User: The target is a bacterial RelE/ParE family toxin: MSRAYEVEFELSAMKALRRIRRADQQRILRAAHALGDDPRPDGCKKLTGAEGYRVRVGNYRIVYLVEDAVRIVTVTRIGHRREVYDR
The starting nanobody is: QVQLQESGGGLVQAGDSLRLSCTTSGSTSNIFSMGWFRQAPGEEREFGASIYIGDLTRYADSVKGRFTISRDNAKNTVYLQMNSLKAEDTAVYYCAALLARPRGARRAIRYWGQGTQVTVSS

The two are predicted to dock like this:
């Protein structure tokens, strides 16, 4: 109960999600909500040279920040796995 | 700017059905999810159901199989169909809209409706 994090999306991430096929949208959304129960799941990776984490969902990556003090996960970027690394 | 208006609450008997509506207006393009929460007297507001962009739905365990959230985007309306109502479903039901976090903002913005009373007598 007290460990659950609220999951938020930055506007740019929401816009990226809207351009993705519906089936993949649903997979990505389920994975993002699971971060609210466990913000550092098995398979997450800390970003190199930047703040935050990423998890893979099929051919996509969810890039997110975790603010433990306020228990918020913020999805900041969603993209194809190779494109996410260029940023 | 997002306004939410709930309707459809009332007094019903156990076993009855009731459909709540929530109409949105204002700057709705950034709405990430719509949901229904409820609050019984003396309790904290609890999650009931939500619907996200892409029509993914989620339900609290206490209402799964009995409640269905749906959306009609042409009418800017979200519905909560409540079947097999029980006395413990008695609460004020609140519609909520969660907006994506704008650049530079500290938090996403959540808007609440004023609530609609649902009372289930046995």
């Amino acid at each position: 109960m007290s460990r659950a994090y609220e999951v938020e999306f930055e506007l740019s991430a929401m816009k990226a999600l809207r351009r993705i096929r519906r089936a993949d949208q649903q997979r990505i959304l389920r994975a993002a909500h699971a971060l609210g129960d466990d913000p550092r799941p098995d398979g997450c990776k800390k970003l190199t040279g930047a703040e935050g984490y990423r998890v893979r969902v099929g051919n996509y990556r969810i890039v997110y920040l975790v603010e433990d003090a306020v228990r918020i996960v913020t999805v900041t970027r969603i993209g194809h796995r190779r494109e996410v690394y260029d940023r | 700017q997002v306004q939410l208006q709930e309707s459809g609450g009332g007094l019903v008997q156990a076993g009855d059905s009731l459909r709540l509506s929530c109409t949105t207006s204002g700057s709705t393009s950034n709405i990430f999810s719509m949901g229904w929460f409820r609050q019984a007297p003396g309790e904290e507001r609890e999650f009931g159901a939500s619907i996200y962009i892409g029509d993914l739905t989620r339900y609290a365990d206490s209402v799964k199989g009995r409640f269905t959230i749906s959306r009609d985007n042409a009418k800017n309306t979200v519905y909560l169909q409540m079947n097999s109502l029980k006395a413990e479903d008695t609460a004020v039901y609140y519609c909520a809209a969660l907006l994506a976090r704008p650049r530079g903002a500290r938090r996403a913005i959540r808007y609440w409706g004023q609530g609609t009373q649902v009372t289930v007598s046995s």
Where do they meet?

Advisor: The site spans the target's strand residues E6, E8, F9, I72 and T74, and a helical surface from L11 to H33. Numbering runs sequentially along each chain, without an antibody scheme. All structures here, and all verdicts on binding, come from computation rather than measurement. Each mutant is compared with the template, the best design so far.

User: What does S29→A + G54→D + A108→V do? These nanobody residues make backbone hydrogen bonds to target R18, R22/Q26 and E8, respectively.

Advisor: The mutant is a far poorer predicted binder, with no reliable pose. Larger side chains may crowd the backbone contacts at 54 or 108, but no substitution is isolated.

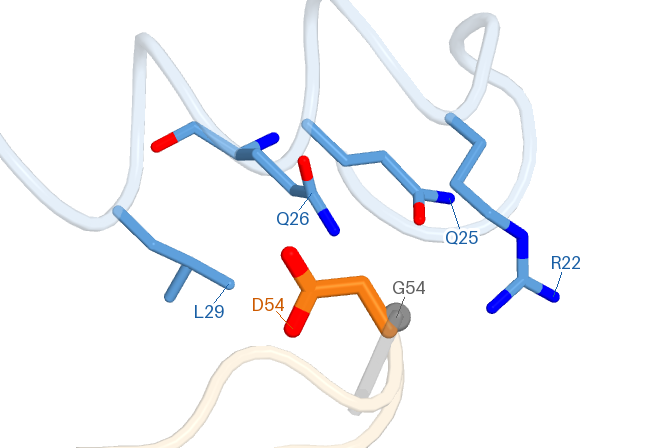
G54→D overlaid on the template's pose near target R22 and Q26, with old side chains gray, new ones orange and target residues blue. Only one of the repeated predictions is pictured each time, with dashes for its possible hydrogen bonds; some don't hold up in repeat predictions, and the text doesn't count them.

User: And F32→Y? In CDR1, F32 rests against target F9, M14 and L29.

Advisor: Predicted binding is about unchanged, so the template stays. Tyrosine keeps F9 and M14 and hydrogen-bonds to the target's V7 backbone, perhaps offsetting the lost L29 contact.

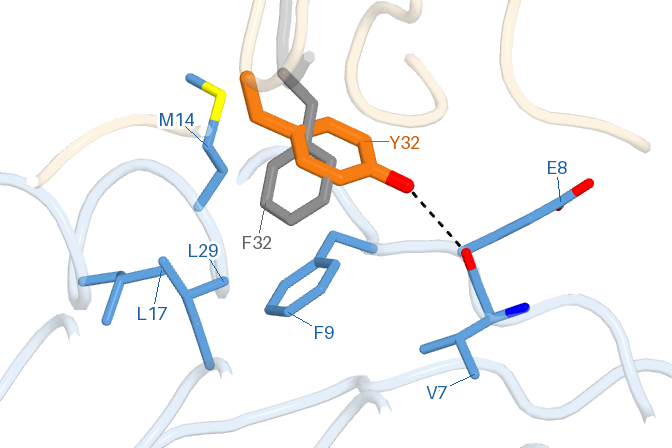
F32→Y beside target V7, F9, M14 and L29.

User: What about F32→N, on that same hydrophobic patch?

Advisor: That gives a much poorer predicted binder. Asparagine only grazes the patch, the pose shifts, and nanobody R107 loses target E6, E8 and I72. A small polar group probably cannot anchor this spot.

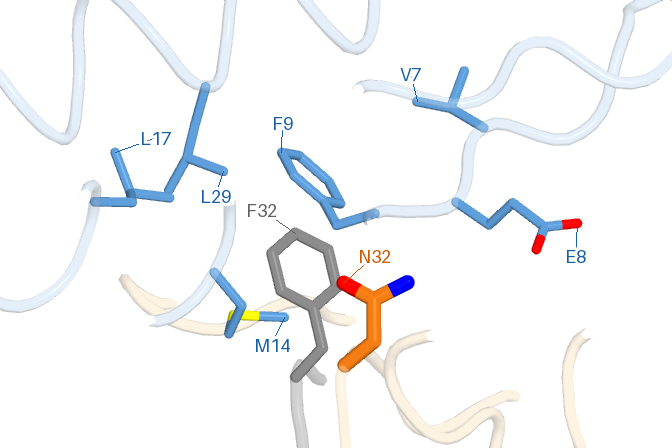
F32→N near target F9 and M14.

User: How about S29→R + F32→L, changing the backbone partner of target R18 and the ring on that patch?

Advisor: This is a better predicted binder and becomes the template. R29 keeps the backbone bond despite the nearby like charge, and L32 touches target F9 and M14. Nanobody Y52 and I53 gain target L29 and M14, respectively, though R107 loses its E6 salt bridge. The smaller leucine may let CDR2 settle closer.

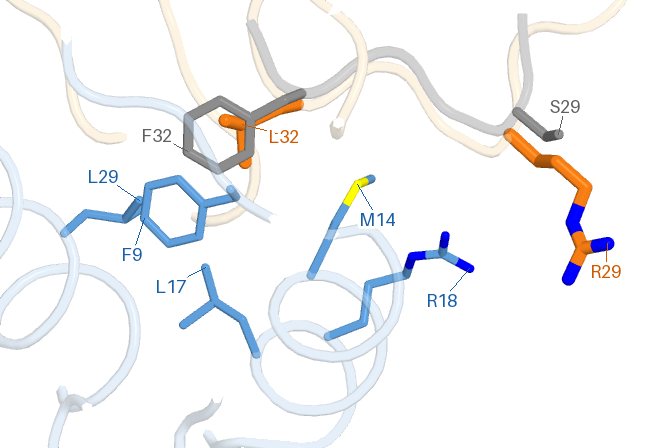
S29→R + F32→L with target F9, M14 and R18.

User: What of R29→L + R58→L + A108→N? R29 and A108 bond through their backbones to target R18 and E8, while R58 lies against target H33.

Advisor: A far poorer predicted binder results. Without a dependable pose, the contacts cannot explain why.

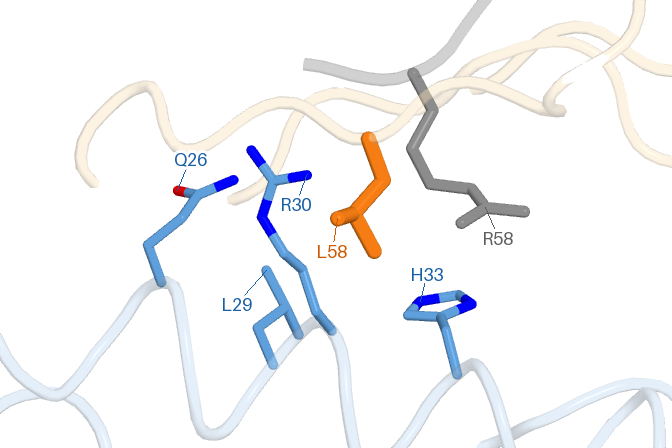
R58→L near target H33.

User: And N30→Y + I31→F + L56→T? N30 touches target L11, I31 brushes M14, and L56 covers target L29 and R30.

Advisor: The mutant is a much poorer predicted binder, and its placement is uncertain. Two new rings could crowd CDR1, or threonine could cover too little helix.

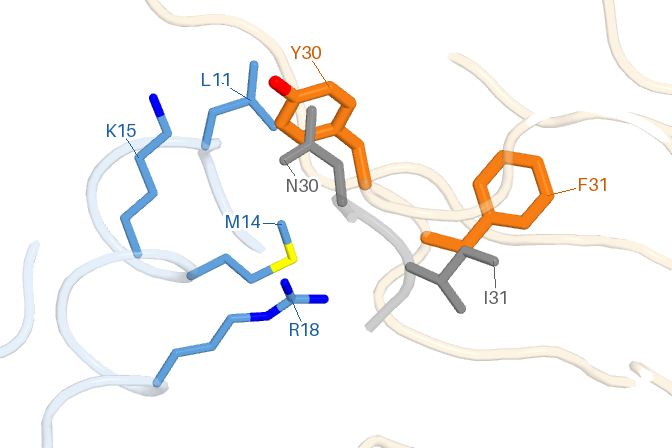
N30→Y + I31→F near target L11 and M14.

User: What happens with R29→D + D55→G + A108→S? Besides the backbone bonds at 29 and 108, this involves D55's salt bridge to target R22.

Advisor: It is a poorer predicted binder. Both backbone bonds survive, but D29 forms no salt bridge with target R18, G55 loses the one with R22, and nanobody R101 stops packing against target T74. Losing D55's charge is a plausible cause, though it is not isolated.

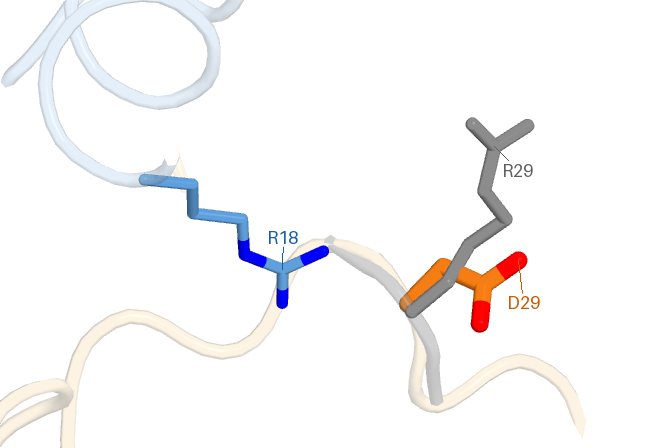
R29→D beside target R18.

User: What about L32→F alone, where leucine touches target F9 and M14?

Advisor: Restoring the ring makes a far poorer predicted binder. F32 reaches target L29, while nanobody Y52 loses that contact and its hydrogen bond to target H33. The two rings may compete for space. With R29 present, leucine is clearly favored over phenylalanine.

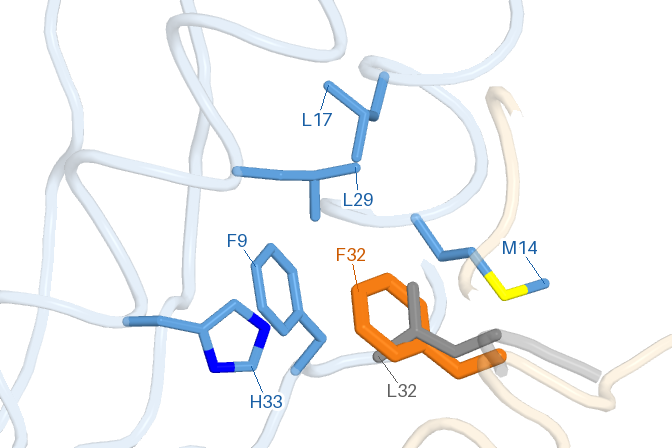
L32→F among target F9, M14 and L29.

User: And L56→Q + R107→V? L56 lies on target L29 and R30, and R107 on target I72.

Advisor: This one is a much poorer predicted binder. Q56 hydrogen-bonds to the target's R30 backbone and touches H33 but leaves L29, and V107 makes no lasting contact. Nanobody Y52 also loses target L29, and A108 its bond to E8. Both ends of the interface seem to loosen.

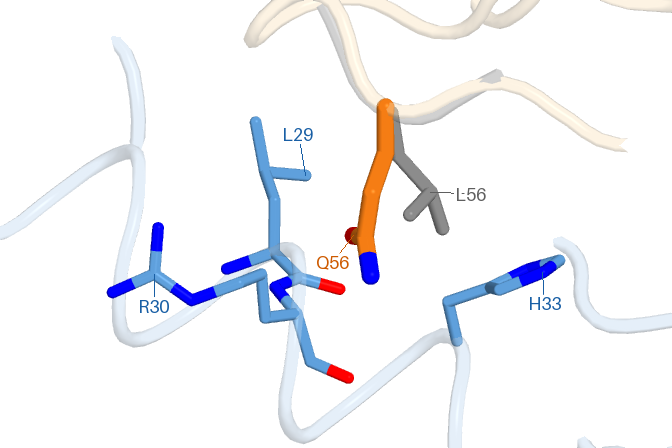
L56→Q near target L29, R30 and H33, with the template overlaid on the mutant's pose.

User: How does L56→Y fare, over the same target L29 and R30?

Advisor: It yields a better predicted binder, which is the new template. Tyrosine spans target Q26, L29, R30 and H33. Its broad ring likely covers the helix more fully, outweighing nanobody I53's lost contact with target M14.

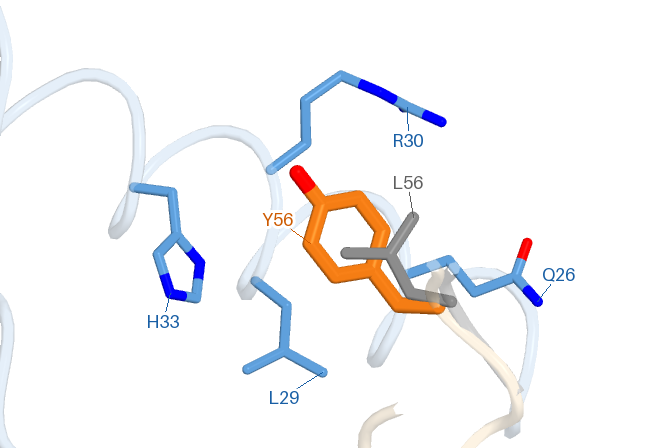
L56→Y along target Q26, L29, R30 and H33.

User: What about R29→F + D55→G + Y56→L? These hold the backbone bond to target R18, the R22 salt bridge and that helix contact.

Advisor: Together they make a far poorer predicted binder. F29 keeps the bond and leans on target R18, but the salt bridge disappears and L56 covers only target L29 and R30. Those CDR2 losses probably outweigh the added packing.

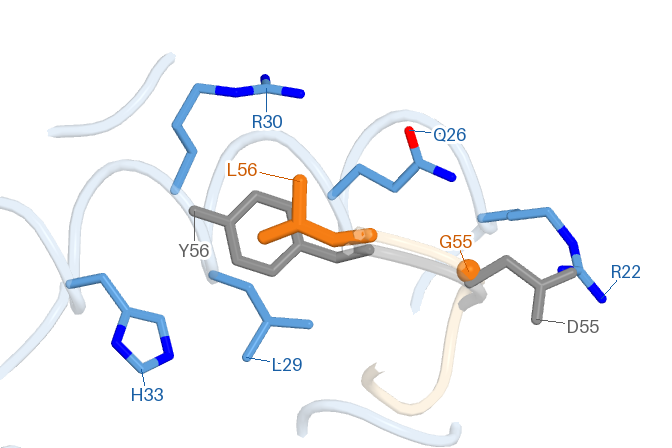
D55→G + Y56→L near target R22, Q26, L29 and R30.

User: And Y52→F + Y56→D + R101→W? Both tyrosines touch target L29 and H33, with Y52 hydrogen-bonding to H33. In CDR3, R101 pairs with target E8 and hydrogen-bonds to T74 and the F9 and L11 backbone.

Advisor: The mutant is a much poorer predicted binder, lacking a trustworthy pose. Putting a charge over target L29 or removing R101's polar side chain could each be costly.

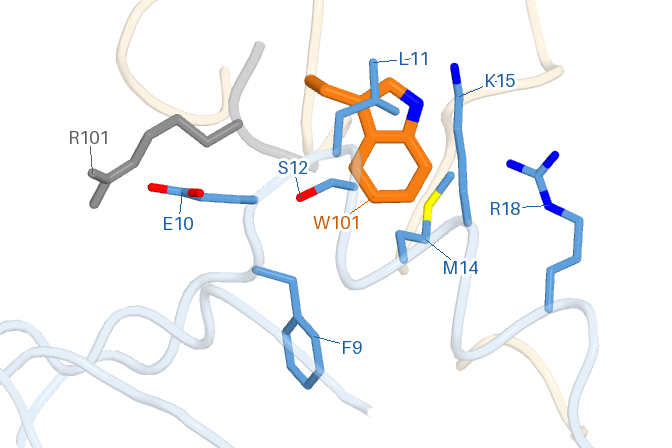
R101→W overlaid on the template's pose near target F9, E10 and L11.

User: What does Y56→F do to the ring across target Q26, L29, R30 and H33?

Advisor: It is an equally good predicted binder, or nearly so, and the template keeps tyrosine. The same contacts remain, suggesting that the ring matters more than the hydroxyl.

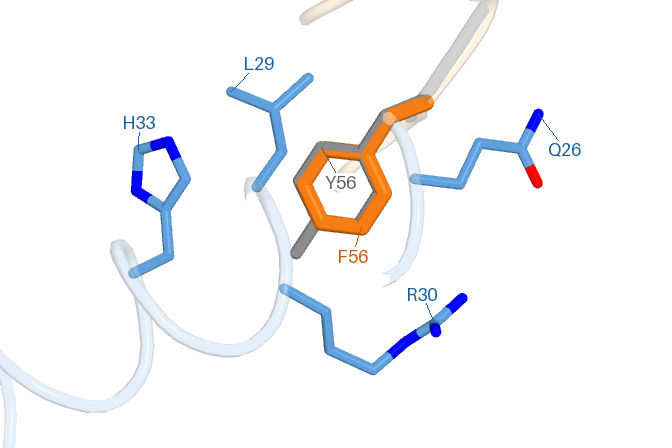
Y56→F along target Q26, L29, R30 and H33.

User: How about R58→I + L98→F + I109→P? R58 touches target H33, while the two CDR3 residues have no consistent target contact.

Advisor: A better predicted binder emerges and takes over as template. I58 still touches target H33, nanobody Y52 loses it, and F98 and P109 stay off the target. The contacts don't explain the gain. A better-supported CDR3 loop is possible, but no substitution can be credited alone.

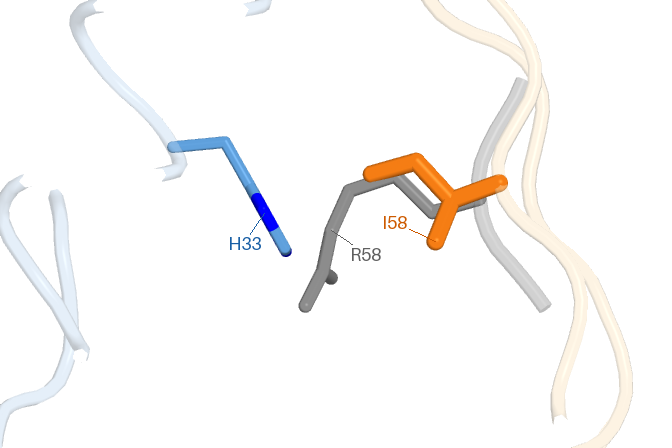
R58→I beside target H33.

User: And L32→P, at the leucine on target F9 and M14?

Advisor: Proline makes it a poorer predicted binder. It keeps only target M14, although nanobody R101 gains target E10 and a salt bridge with E67. Proline is probably too short to reach F9 and may distort CDR1.

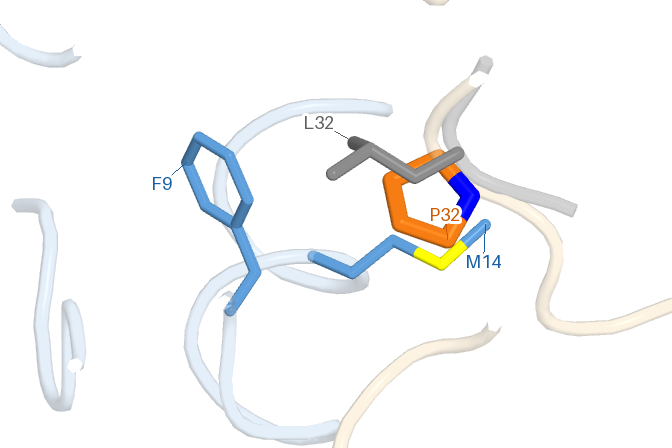
L32→P near target F9 and M14.

User: What about I53→D + Y56→G? I53 touches target L17, and Y56 now covers target Q26, L29 and R30.

Advisor: The pair gives a far poorer predicted binder. D53 trades target L17 for a salt bridge with R18, G56 hardly reaches the helix, and nanobody G54 loses its bond to target Q26. The new charge pair apparently cannot replace the lost packing.

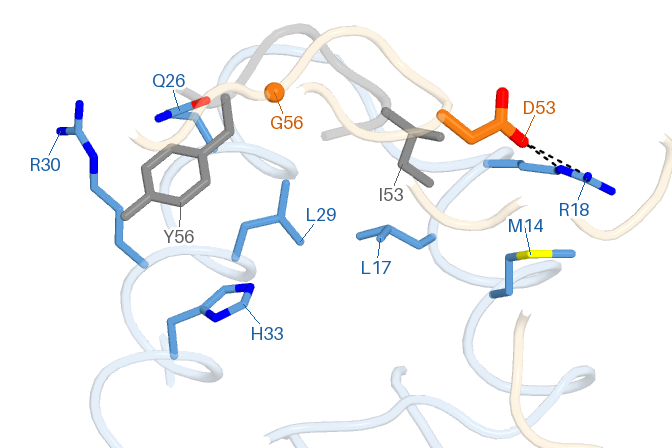
I53→D + Y56→G near target L17, R18, Q26 and L29.

User: Which design is best overall, and what does this target want?

Advisor: The template carrying S29→R + F32→L + L56→Y + R58→I + L98→F + I109→P is a far better predicted binder than the start, with a confidently modelled interface: QVQLQESGGGLVQAGDSLRLSCTTSGSTRNILSMGWFRQAPGEEREFGASIYIGDYTIYADSVKGRFTISRDNAKNTVYLQMNSLKAEDTAVYYCAAFLARPRGARRAPRYWGQGTQVTVSS

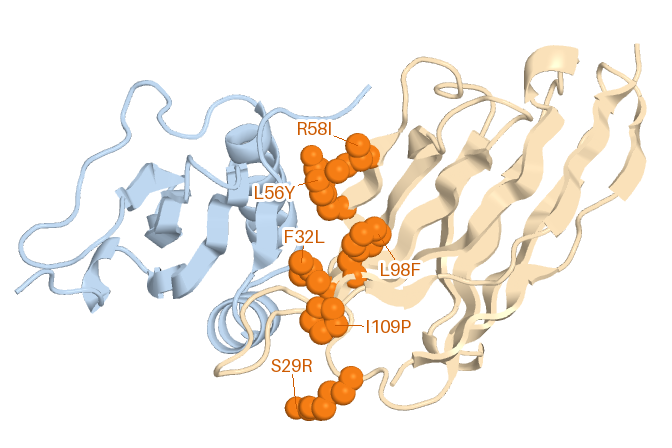
The final complex, with the target pale blue, the nanobody pale orange and substituted side chains as orange spheres.

The clearest preferences in the predictions are leucine at nanobody position 32, against target F9 and M14, and an aromatic ring at 56, tyrosine or phenylalanine, along the helix bearing target Q26, L29 and R30. Hydrophobic Y52, I53 and I58 extend this packing over target L29, L17 and H33.

The predictions also favor keeping the complementary charges: nanobody D55 for target R22, and R101, R107 and R110 for the acidic E6/E8 strand. Small G54 and A108 supply backbone hydrogen bonds. None of these residues is tested alone, so that advice is less certain.

They disfavor asparagine or proline at 32, phenylalanine there alongside R29, and combinations that put a small or polar non-aromatic residue at 56, even when a new hydrogen bond or salt bridge appears.